Shaping a minibinder against thioredoxin

The binder covered a patch of thioredoxin from Eubacteriales made up of the active-site loop, the helix that follows it, two neighbouring loops and the edges of a strand and a second helix. This surface combined a tryptophan, several methionines and exposed backbone, with charged side chains along one rim.

Target sequence: MIEEIKNSEEFENEIKSNAIVFADFYATWCMPCKMMSGIIDEIAKEHQEVKFIKIDVDQNTELAIKYNVMSIPTMIIFKNGNTSKTFIGVTDKSEIIAEF

Starting binder, a helical miniprotein of 94 residues: MEELRREAEEFLKLAEKVAKGEASEEEVKEGWEKLAKVLKLLKERGLEREYKKLFRYLRENQPEFFEDEDEYNRRLLILAREALLEVIEEEKRR

A model of the two together, with the target as the first chain:
């Protein structure tokens, strides 16, 4: 359901193609990220107007650097191609939805 | 309510073991699974204030970066223990 981004070109295409994008920067070893993933899945089911993507920072080091992702999970909402809100760390569902 | 108390106590016990440097990697993983269940139960029981306080505490104290994957998971679990203890203490004052 949530699309895994494989490289910077795919990332930029998603940001450009969708009015609202929710990007989840994570790593496979990150236990807080796994916990947040469940919450993100719930949000995605309820908000079809938002494109949800996920980025493995170990596989996409250049993207992590570009967006200054220093801690995970880091979630970024893009609106019309521009960064709208950044959440660092596990974040409550209602706080995320409020920024759509 | 008895399930929430039991799961919270089990989580706190595991997280304390992590804080003392006595927990195995499997116990750290178990701690995260227990935390996830505690959060789910808080939400299911309508304890929204407690649920939000935990998330706020964790986010406000989130380390800015990490160098060691295992240490990061342990550090965040210890932080989650601190958050839950703070929530419990605040509820006692009410």
């Amino acid at each position: 359901m949530i699309e895994e981004i494989k490289n910077s070109e795919e990332f930029e295409n998603e940001i450009k193609s969708n009015a609202i994008v929710f990007a989840d920067f994570y790593a496979t070893w990150c236990m807080p990220c796994k916990m947040m993933s469940g919450i993100i899945d719930e949000i995605a089911k309820e908000h079809q107007e938002v494109k949800f993507i996920k980025i493995d920072v170990d596989q996409n080091t250049e993207l992590a650097i570009k967006y200054n992702v220093m801690s995970i999970p880091t979630m970024i909402i893009f609106k019309n191609g521009n960064t709208s809100k950044t959440f660092i760390g596990v974040t409550d569902k209602s706080e995320i939805i409020a920024e759509f | 309510m008895e399930e929430l108390r039991r799961e919270a106590e089990e989580f706190l016990k595991l997280a304390e073991k992590v804080a003392k440097g006595e927990a195995s990697e499997e116990e750290v993983k178990e701690g995260w699974e227990k935390l996830a269940k505690v959060l789910k139960l808080l939400k299911e029981r309508g304890l929204e204030r407690e649920y939000k306080k935990l998330f706020r505490y964790l986010r406000e104290n989130q380390p800015e970066f990490f160098e060691d994957e295992d240490e990061y998971n342990r550090r965040l679990l210890i932080l989650a223990r601190e958050a839950l203890l703070e929530v419990i203490e605040e509820e006692k004052r009410r």

All structures and effects on binding described here came from a structure prediction model, and none was measured at the bench. Each trial was built on the current lead, meaning the best design so far, and compared with it. Substitutions always refer to the binder.

Trial 1 made Ala36→Ile/Phe55→Thr, and predicted affinity decreased. Binder Ala36, in helix 2, had only grazed target Met35, while Phe55, in helix 3, had rested against target Ile39, Val90, Thr91 and Asp92. The variant had no reliable bound structure. A small polar threonine probably could not cover what the ring had covered, though the bulkier isoleucine may have contributed. The starting design remained the current lead.

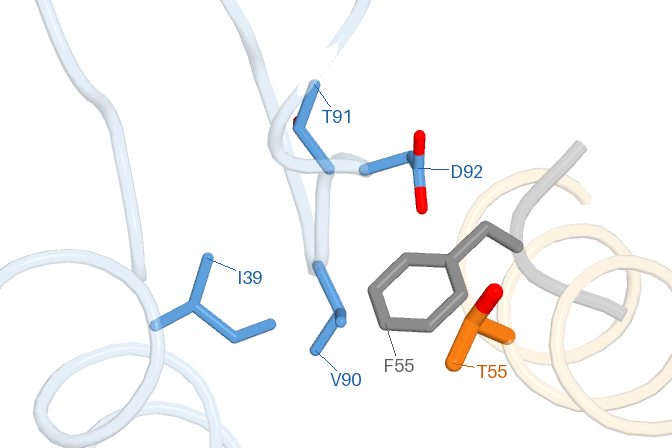
Phe55→Thr is shown with the old side chain gray, the new one orange, and target Ile39, Val90, Thr91 and Asp92 blue. Only one of the repeated predictions is pictured each time, with dashes for its possible hydrogen bonds; the discussion ignores those that don't recur across predictions.

Trial 2, Leu58→Met/Phe65→Tyr, gave a predicted gain and became the current lead. The methionine in helix 3 lay against target Val90 as the leucine had, and the tyrosine, in the following loop, only brushed target Met70 and Ser71, like its predecessor. Binder Gln62 lost its hydrogen bond to the backbone of target Ile72. These contacts did not explain the improvement.

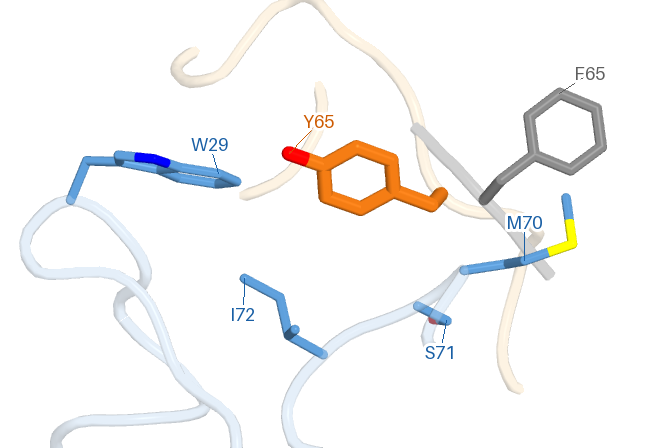
Phe65→Tyr is shown beside target Trp29, Met70, Ser71 and Ile72.

In trial 3, Lys43→Glu/Pro63→Glu/Tyr65→Phe increased predicted affinity, and all three were kept. In helix 2, binder Lys43 had formed a salt bridge with target Glu42 while sitting near the like charge of target Lys93. Glutamate reversed this, pairing with Lys93 and sitting near Glu42, and binder Lys40 picked up a salt bridge to Glu42. Giving both target charges a partner may have outweighed the loss of the backbone hydrogen bond between binder loop position 63 and target Ser71. The restored Phe65 just reached target Met70.

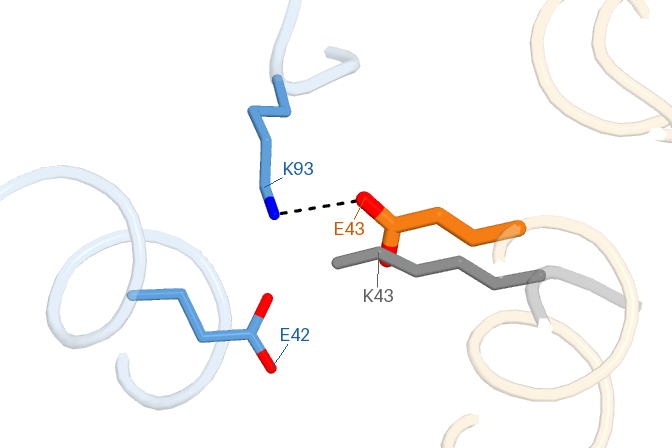
Lys43→Glu is shown with target Glu42 and Lys93.

Trial 4 introduced Glu43→Lys/Gln62→Pro/Asn73→Gln, for a large predicted loss, and was set aside. Binder Gln62, in the loop, had hydrogen bonded to target Ser71, and Asn73, in helix 4, to the backbone of target Trp29 and Met31. The variant could not be placed with confidence. Proline lacks glutamine's amide, glutamine reaches farther than asparagine, and lysine cannot pair with target Lys93, so any of the three could have contributed.

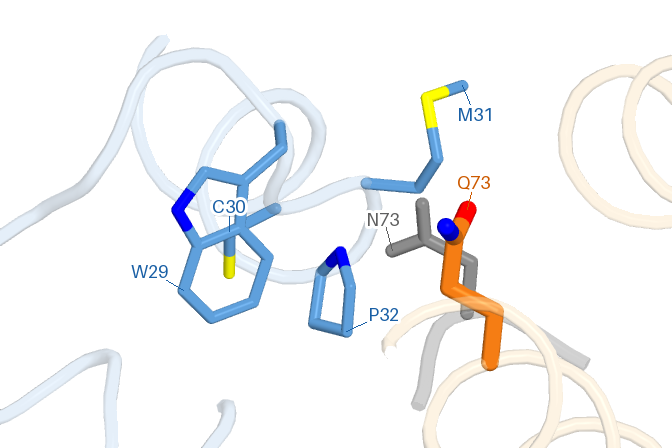
Asn73→Gln is shown against target Trp29, Cys30, Met31 and Pro32.

With Glu43→Asp/Phe55→Trp in trial 5, predicted affinity decreased sharply, and the current lead stood. No dependable complex emerged to show what became of the salt bridge to target Lys93 or the packing around target Ile39 and Val90. Aspartate preserved the charge, so the likelier cause was an indole too large for the phenylalanine's site.

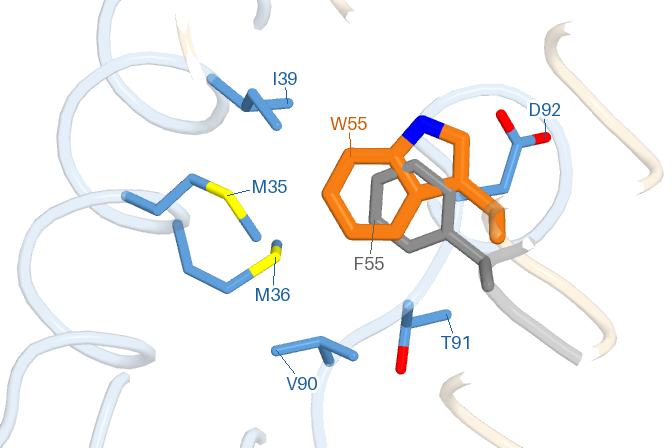
Phe55→Trp is shown among target Met35, Met36, Ile39, Val90, Thr91 and Asp92.

Trial 6, Ala36→Asn/Phe55→Leu, produced a predicted loss and was not kept. Asparagine grazed target Met35 much as alanine had. Leucine still met target Val90 and Asp92 but no longer reached Ile39 or Thr91. Binder Lys52 gained contact with target Asp92 and a hydrogen bond to Ser94, while binder Lys40 lost its salt bridge and Met58 left target Val90. Leucine seemed to underfill the site, although it was not tested alone.

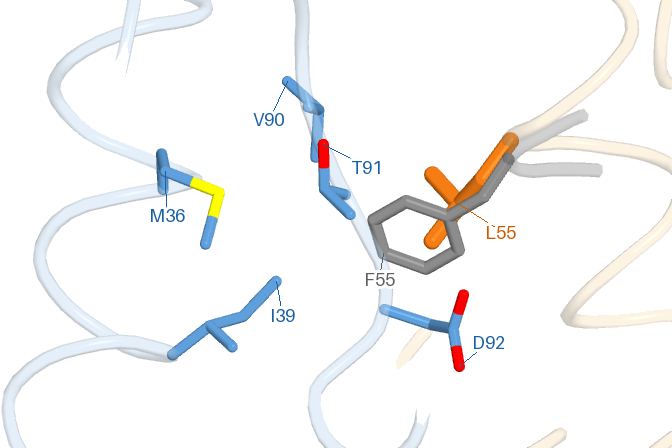
Phe55→Leu is shown with target Met36, Ile39, Val90, Thr91 and Asp92.

Trial 7 made Glu63→Pro/Glu69→Pro, which was expected to help and became the current lead. Binder Pro63 recovered the backbone hydrogen bond to target Ser71, and Gln62 regained contact with target Gly89. In helix 4, Pro69 gave up the glutamate's hydrogen bond to target Trp29 but stayed against the ring, and a negative charge near target Asp58 disappeared. Less repulsion and a stiffer backbone were both plausible reasons.

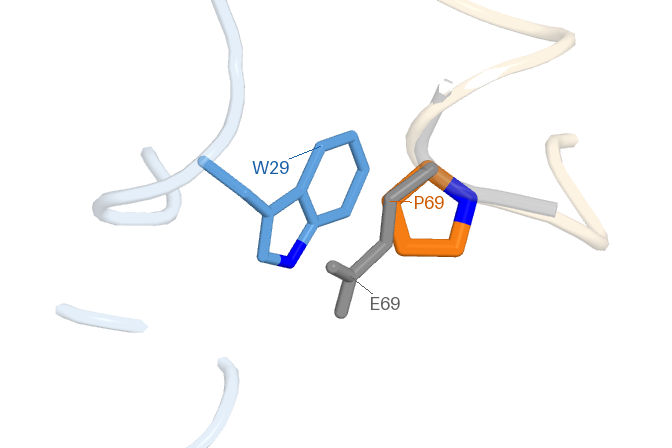
Glu69→Pro is shown next to target Trp29.

In trial 8, Phe65→Lys/Asn73→Gln brought a large predicted loss and was dropped. The loop lysine lay against target Met70, as Phe65 did in the current lead. The glutamine kept the backbone hydrogen bonds to target Trp29 and Met31 and added packing against Trp29. Meanwhile, binder Gln62 switched its hydrogen bond from target Ser71 to the backbone of Ile88. Such modest changes did not account for the size of the loss.

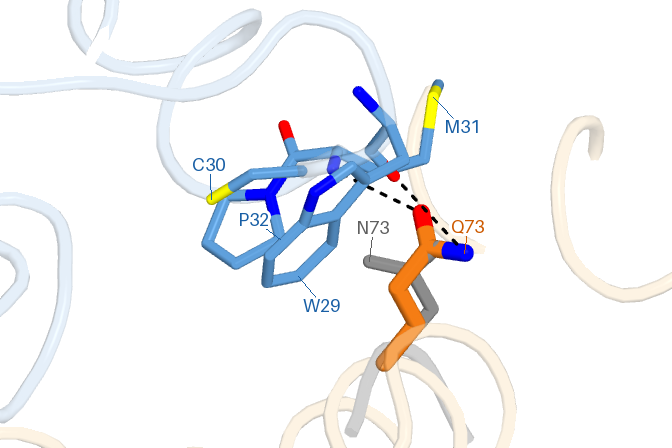
Asn73→Gln is shown alongside target Trp29, Cys30, Met31 and Pro32.

Trial 9, Arg59→Leu/Tyr72→Val, was expected to hurt greatly and was discarded. Binder Arg59, in helix 3, had lain against target Ile88 and paired with Glu95. Binder Tyr72, in helix 4, had contacted target Trp29 and Ile72 while hydrogen bonding to Ser71 and the Ile72 backbone. The variant's placement was uncertain, but neither aliphatic side chain could supply those polar interactions, which probably mattered.

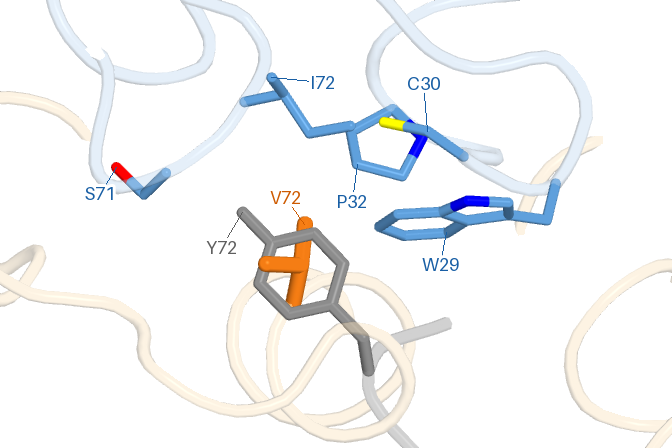
Tyr72→Val is shown with target Trp29, Cys30, Pro32, Ser71 and Ile72.

Trial 10 combined Glu64→Asp/Tyr72→Phe/Asn73→Leu, and predicted affinity decreased steeply, leaving the current lead in place. Binder Glu64, in the loop, had only skimmed target Met70 and Ser71. The other substitutions roughly preserved size but removed the hydroxyl and amide that had bonded to the target's loops. With no trustworthy complex, this only suggested that hydrophobic bulk was insufficient there.

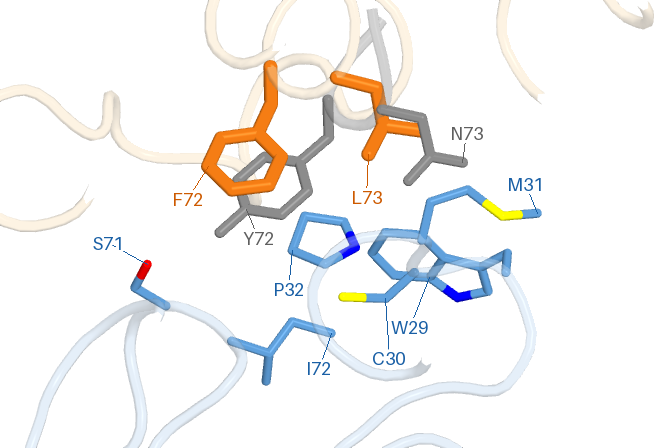
Tyr72→Phe and Asn73→Leu are shown with target Trp29, Cys30, Met31, Pro32, Ser71 and Ile72.

Trp32→Val/Tyr51→His, in trial 11, gave a large predicted loss and was not carried forward. Binder Trp32, in helix 2, had spanned target Met31, Pro32 and Met35, and Tyr51, in helix 3, had leaned on target Asp92. The new contacts could not be established. Valine is far too small to cover the same nonpolar stretch, making it a reasonable suspect.

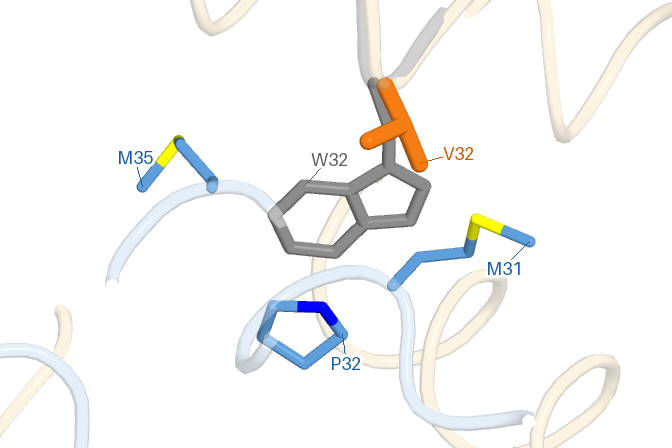
Trp32→Val is shown near target Met31, Pro32 and Met35, with the variant laid onto the earlier design's pose.

Trial 12 made Leu35→His/Phe66→Leu, which greatly decreased predicted affinity and was rejected. Binder Leu35, in helix 2, had touched target Met35, whereas histidine merely brushed target Ser71. In the loop, binder Phe66 had nestled among target Trp29, Met70, Ser71 and Ile72, its backbone hydrogen bonded to that of Met70, but leucine held no consistent contact. Binder Trp32 also lost target Met35, and Phe65 lost target Met70, suggesting that the whole binder had shifted.

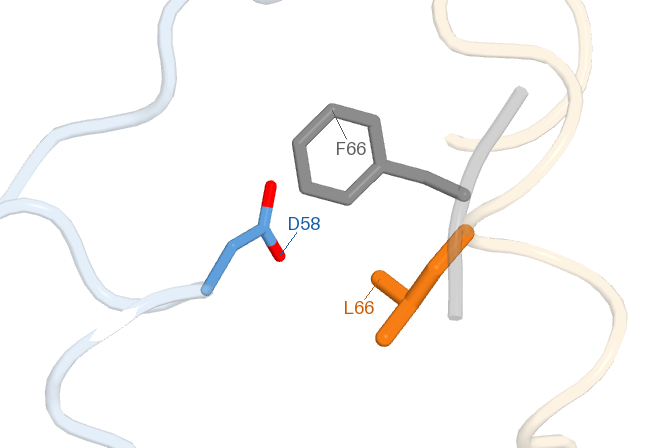
Phe66→Leu is shown with target Asp58, with the old binder laid onto the new pose.

In trial 13, Leu39→Phe/Tyr51→Asn left predicted affinity about the same, so the current lead was retained. The phenylalanine in helix 2 met target Met35 as leucine had, the asparagine nearly lost touch with target Asp92, and binder Ala36 settled against Met35. Either both positions were tolerant or opposing effects cancelled.

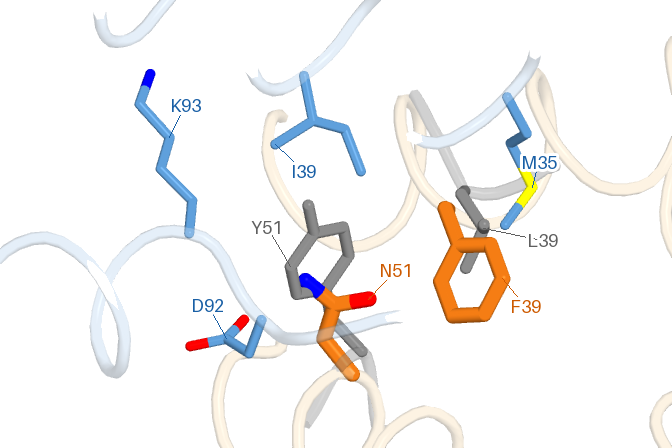
Tyr51→Asn and Leu39→Phe are shown with target Met35, Ile39, Asp92 and Lys93.

Trial 14, Gln62→Ile/Asn73→Leu, led to a large predicted loss and was not kept. Binder Gln62 had bonded to target Ser71 and rested on Ile88 and Gly89, while Asn73 had held the target's active-site backbone. No convincing bound arrangement was found. Replacing both amides with hydrocarbon probably left polar target groups without partners.

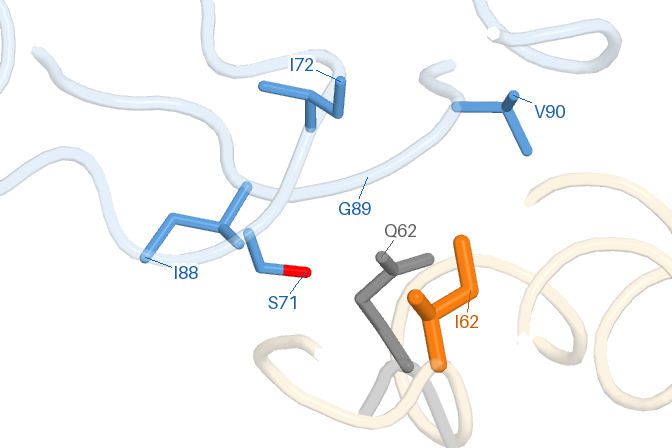
Gln62→Ile is shown near target Ser71, Ile72, Ile88, Gly89 and Val90, with the variant laid onto the earlier design's pose.

Trial 15 introduced Trp32→Leu/Met58→Gln/Pro69→Glu, which was expected to hurt badly, and the current lead stood. The modelled complex was too uncertain to read. The substitutions shrank the side chain over target Met31, Pro32 and Met35, made the one against target Val90 polar, and restored the charge that had sat near target Asp58. Their effects could not be separated.

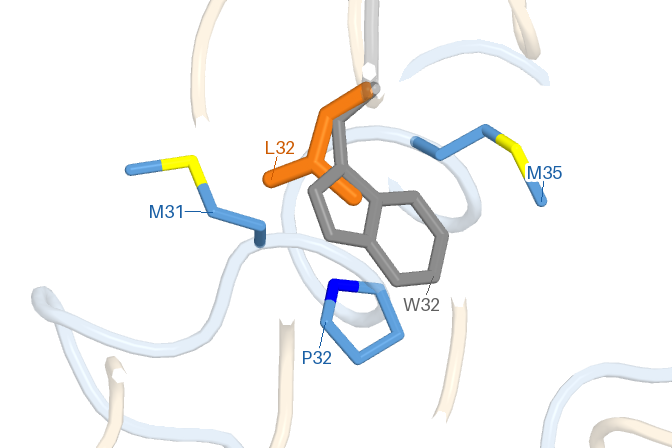
Trp32→Leu is shown by target Met31, Pro32 and Met35, with the variant laid onto the earlier design's pose.

With Trp32→Phe/Gln62→Tyr in trial 16, predicted affinity decreased greatly, and neither was kept. Again the binder had no reliable placement. Phenylalanine may have covered too little of target Met31, Pro32 and Met35, or tyrosine may have been too bulky for the glutamine's place between target Ser71 and Gly89.

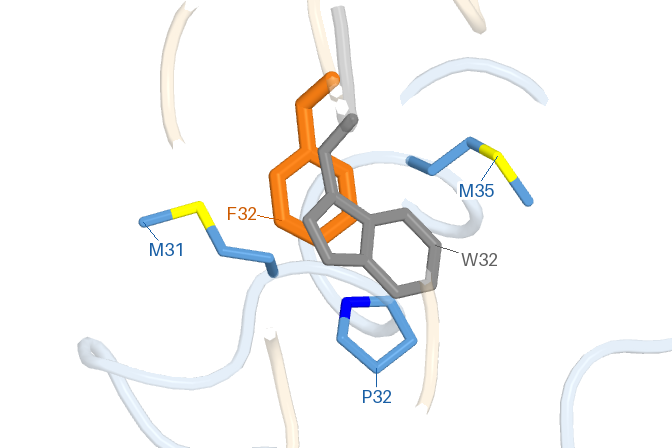
Trp32→Phe is shown beside target Met31, Pro32 and Met35, with the variant laid onto the earlier design's pose.

Trial 17, Glu43→Asp/Phe66→Trp, gave a predicted gain and became the current lead. Aspartate kept the salt bridge to target Lys93 and remained near Glu42. Tryptophan retained the packing against target Trp29, Met70, Ser71 and Ile72 and extended it to Val57, although the backbone hydrogen bond to Met70 was gone. The wider nonpolar contact was the likelier source of the gain. The presence of Asp43 here also pointed to Trp55 as the trouble in trial 5.

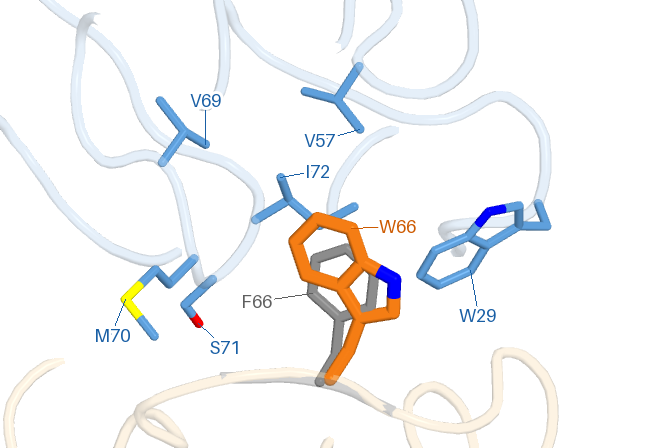
Phe66→Trp is shown among target Trp29, Val57, Val69, Met70, Ser71 and Ile72.

That design was the best overall, with a large predicted gain over the start from the net substitutions Lys43→Asp/Leu58→Met/Phe66→Trp/Glu69→Pro.

Final sequence: MEELRREAEEFLKLAEKVAKGEASEEEVKEGWEKLAKVLKLLDERGLEREYKKLFRYMRENQPEFWEDPDEYNRRLLILAREALLEVIEEEKRR

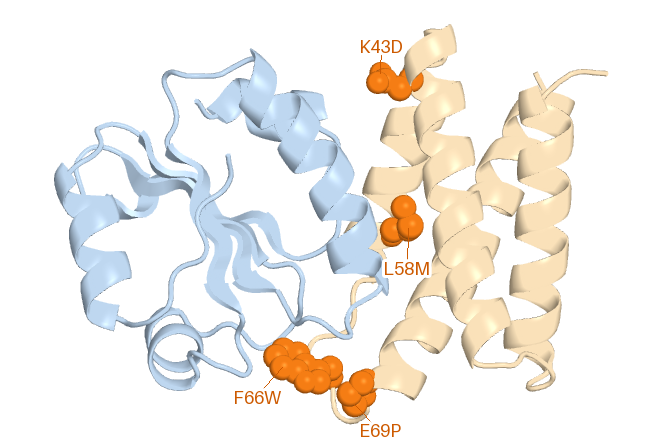
The whole final complex is shown with the target pale blue, the binder pale orange, and side chains that differ from the start as orange spheres.

The predictions favored a binder with aromatic side chains sized to their sites: Trp32 over target Met31, Pro32 and Met35, Phe55 against target Ile39 and Val90, and Trp66 beside target Trp29 and Val57. They also favored polar partners for the target's loops, with binder Gln62 and Tyr72 bonding to target Ser71 and the Ile72 backbone, and binder Asn73 to the backbone of target Trp29 and Met31. Around these, the preferred binder carried prolines at 63 and 69, Met58 on target Val90, Phe65 on target Met70, and complementary charges, with Lys40, an acid at 43 and Arg59 facing target Glu42, Lys93 and Glu95 respectively.

Because every trial changed several residues, the lessons for single positions remained inferences. Within that limit, the predictions argued against shrinking binder positions 32 or 66, moving to a smaller or larger side chain at 55, lengthening Asn73, or trading the hydrogen bonding groups at 62, 72 and 73 for hydrophobic ones.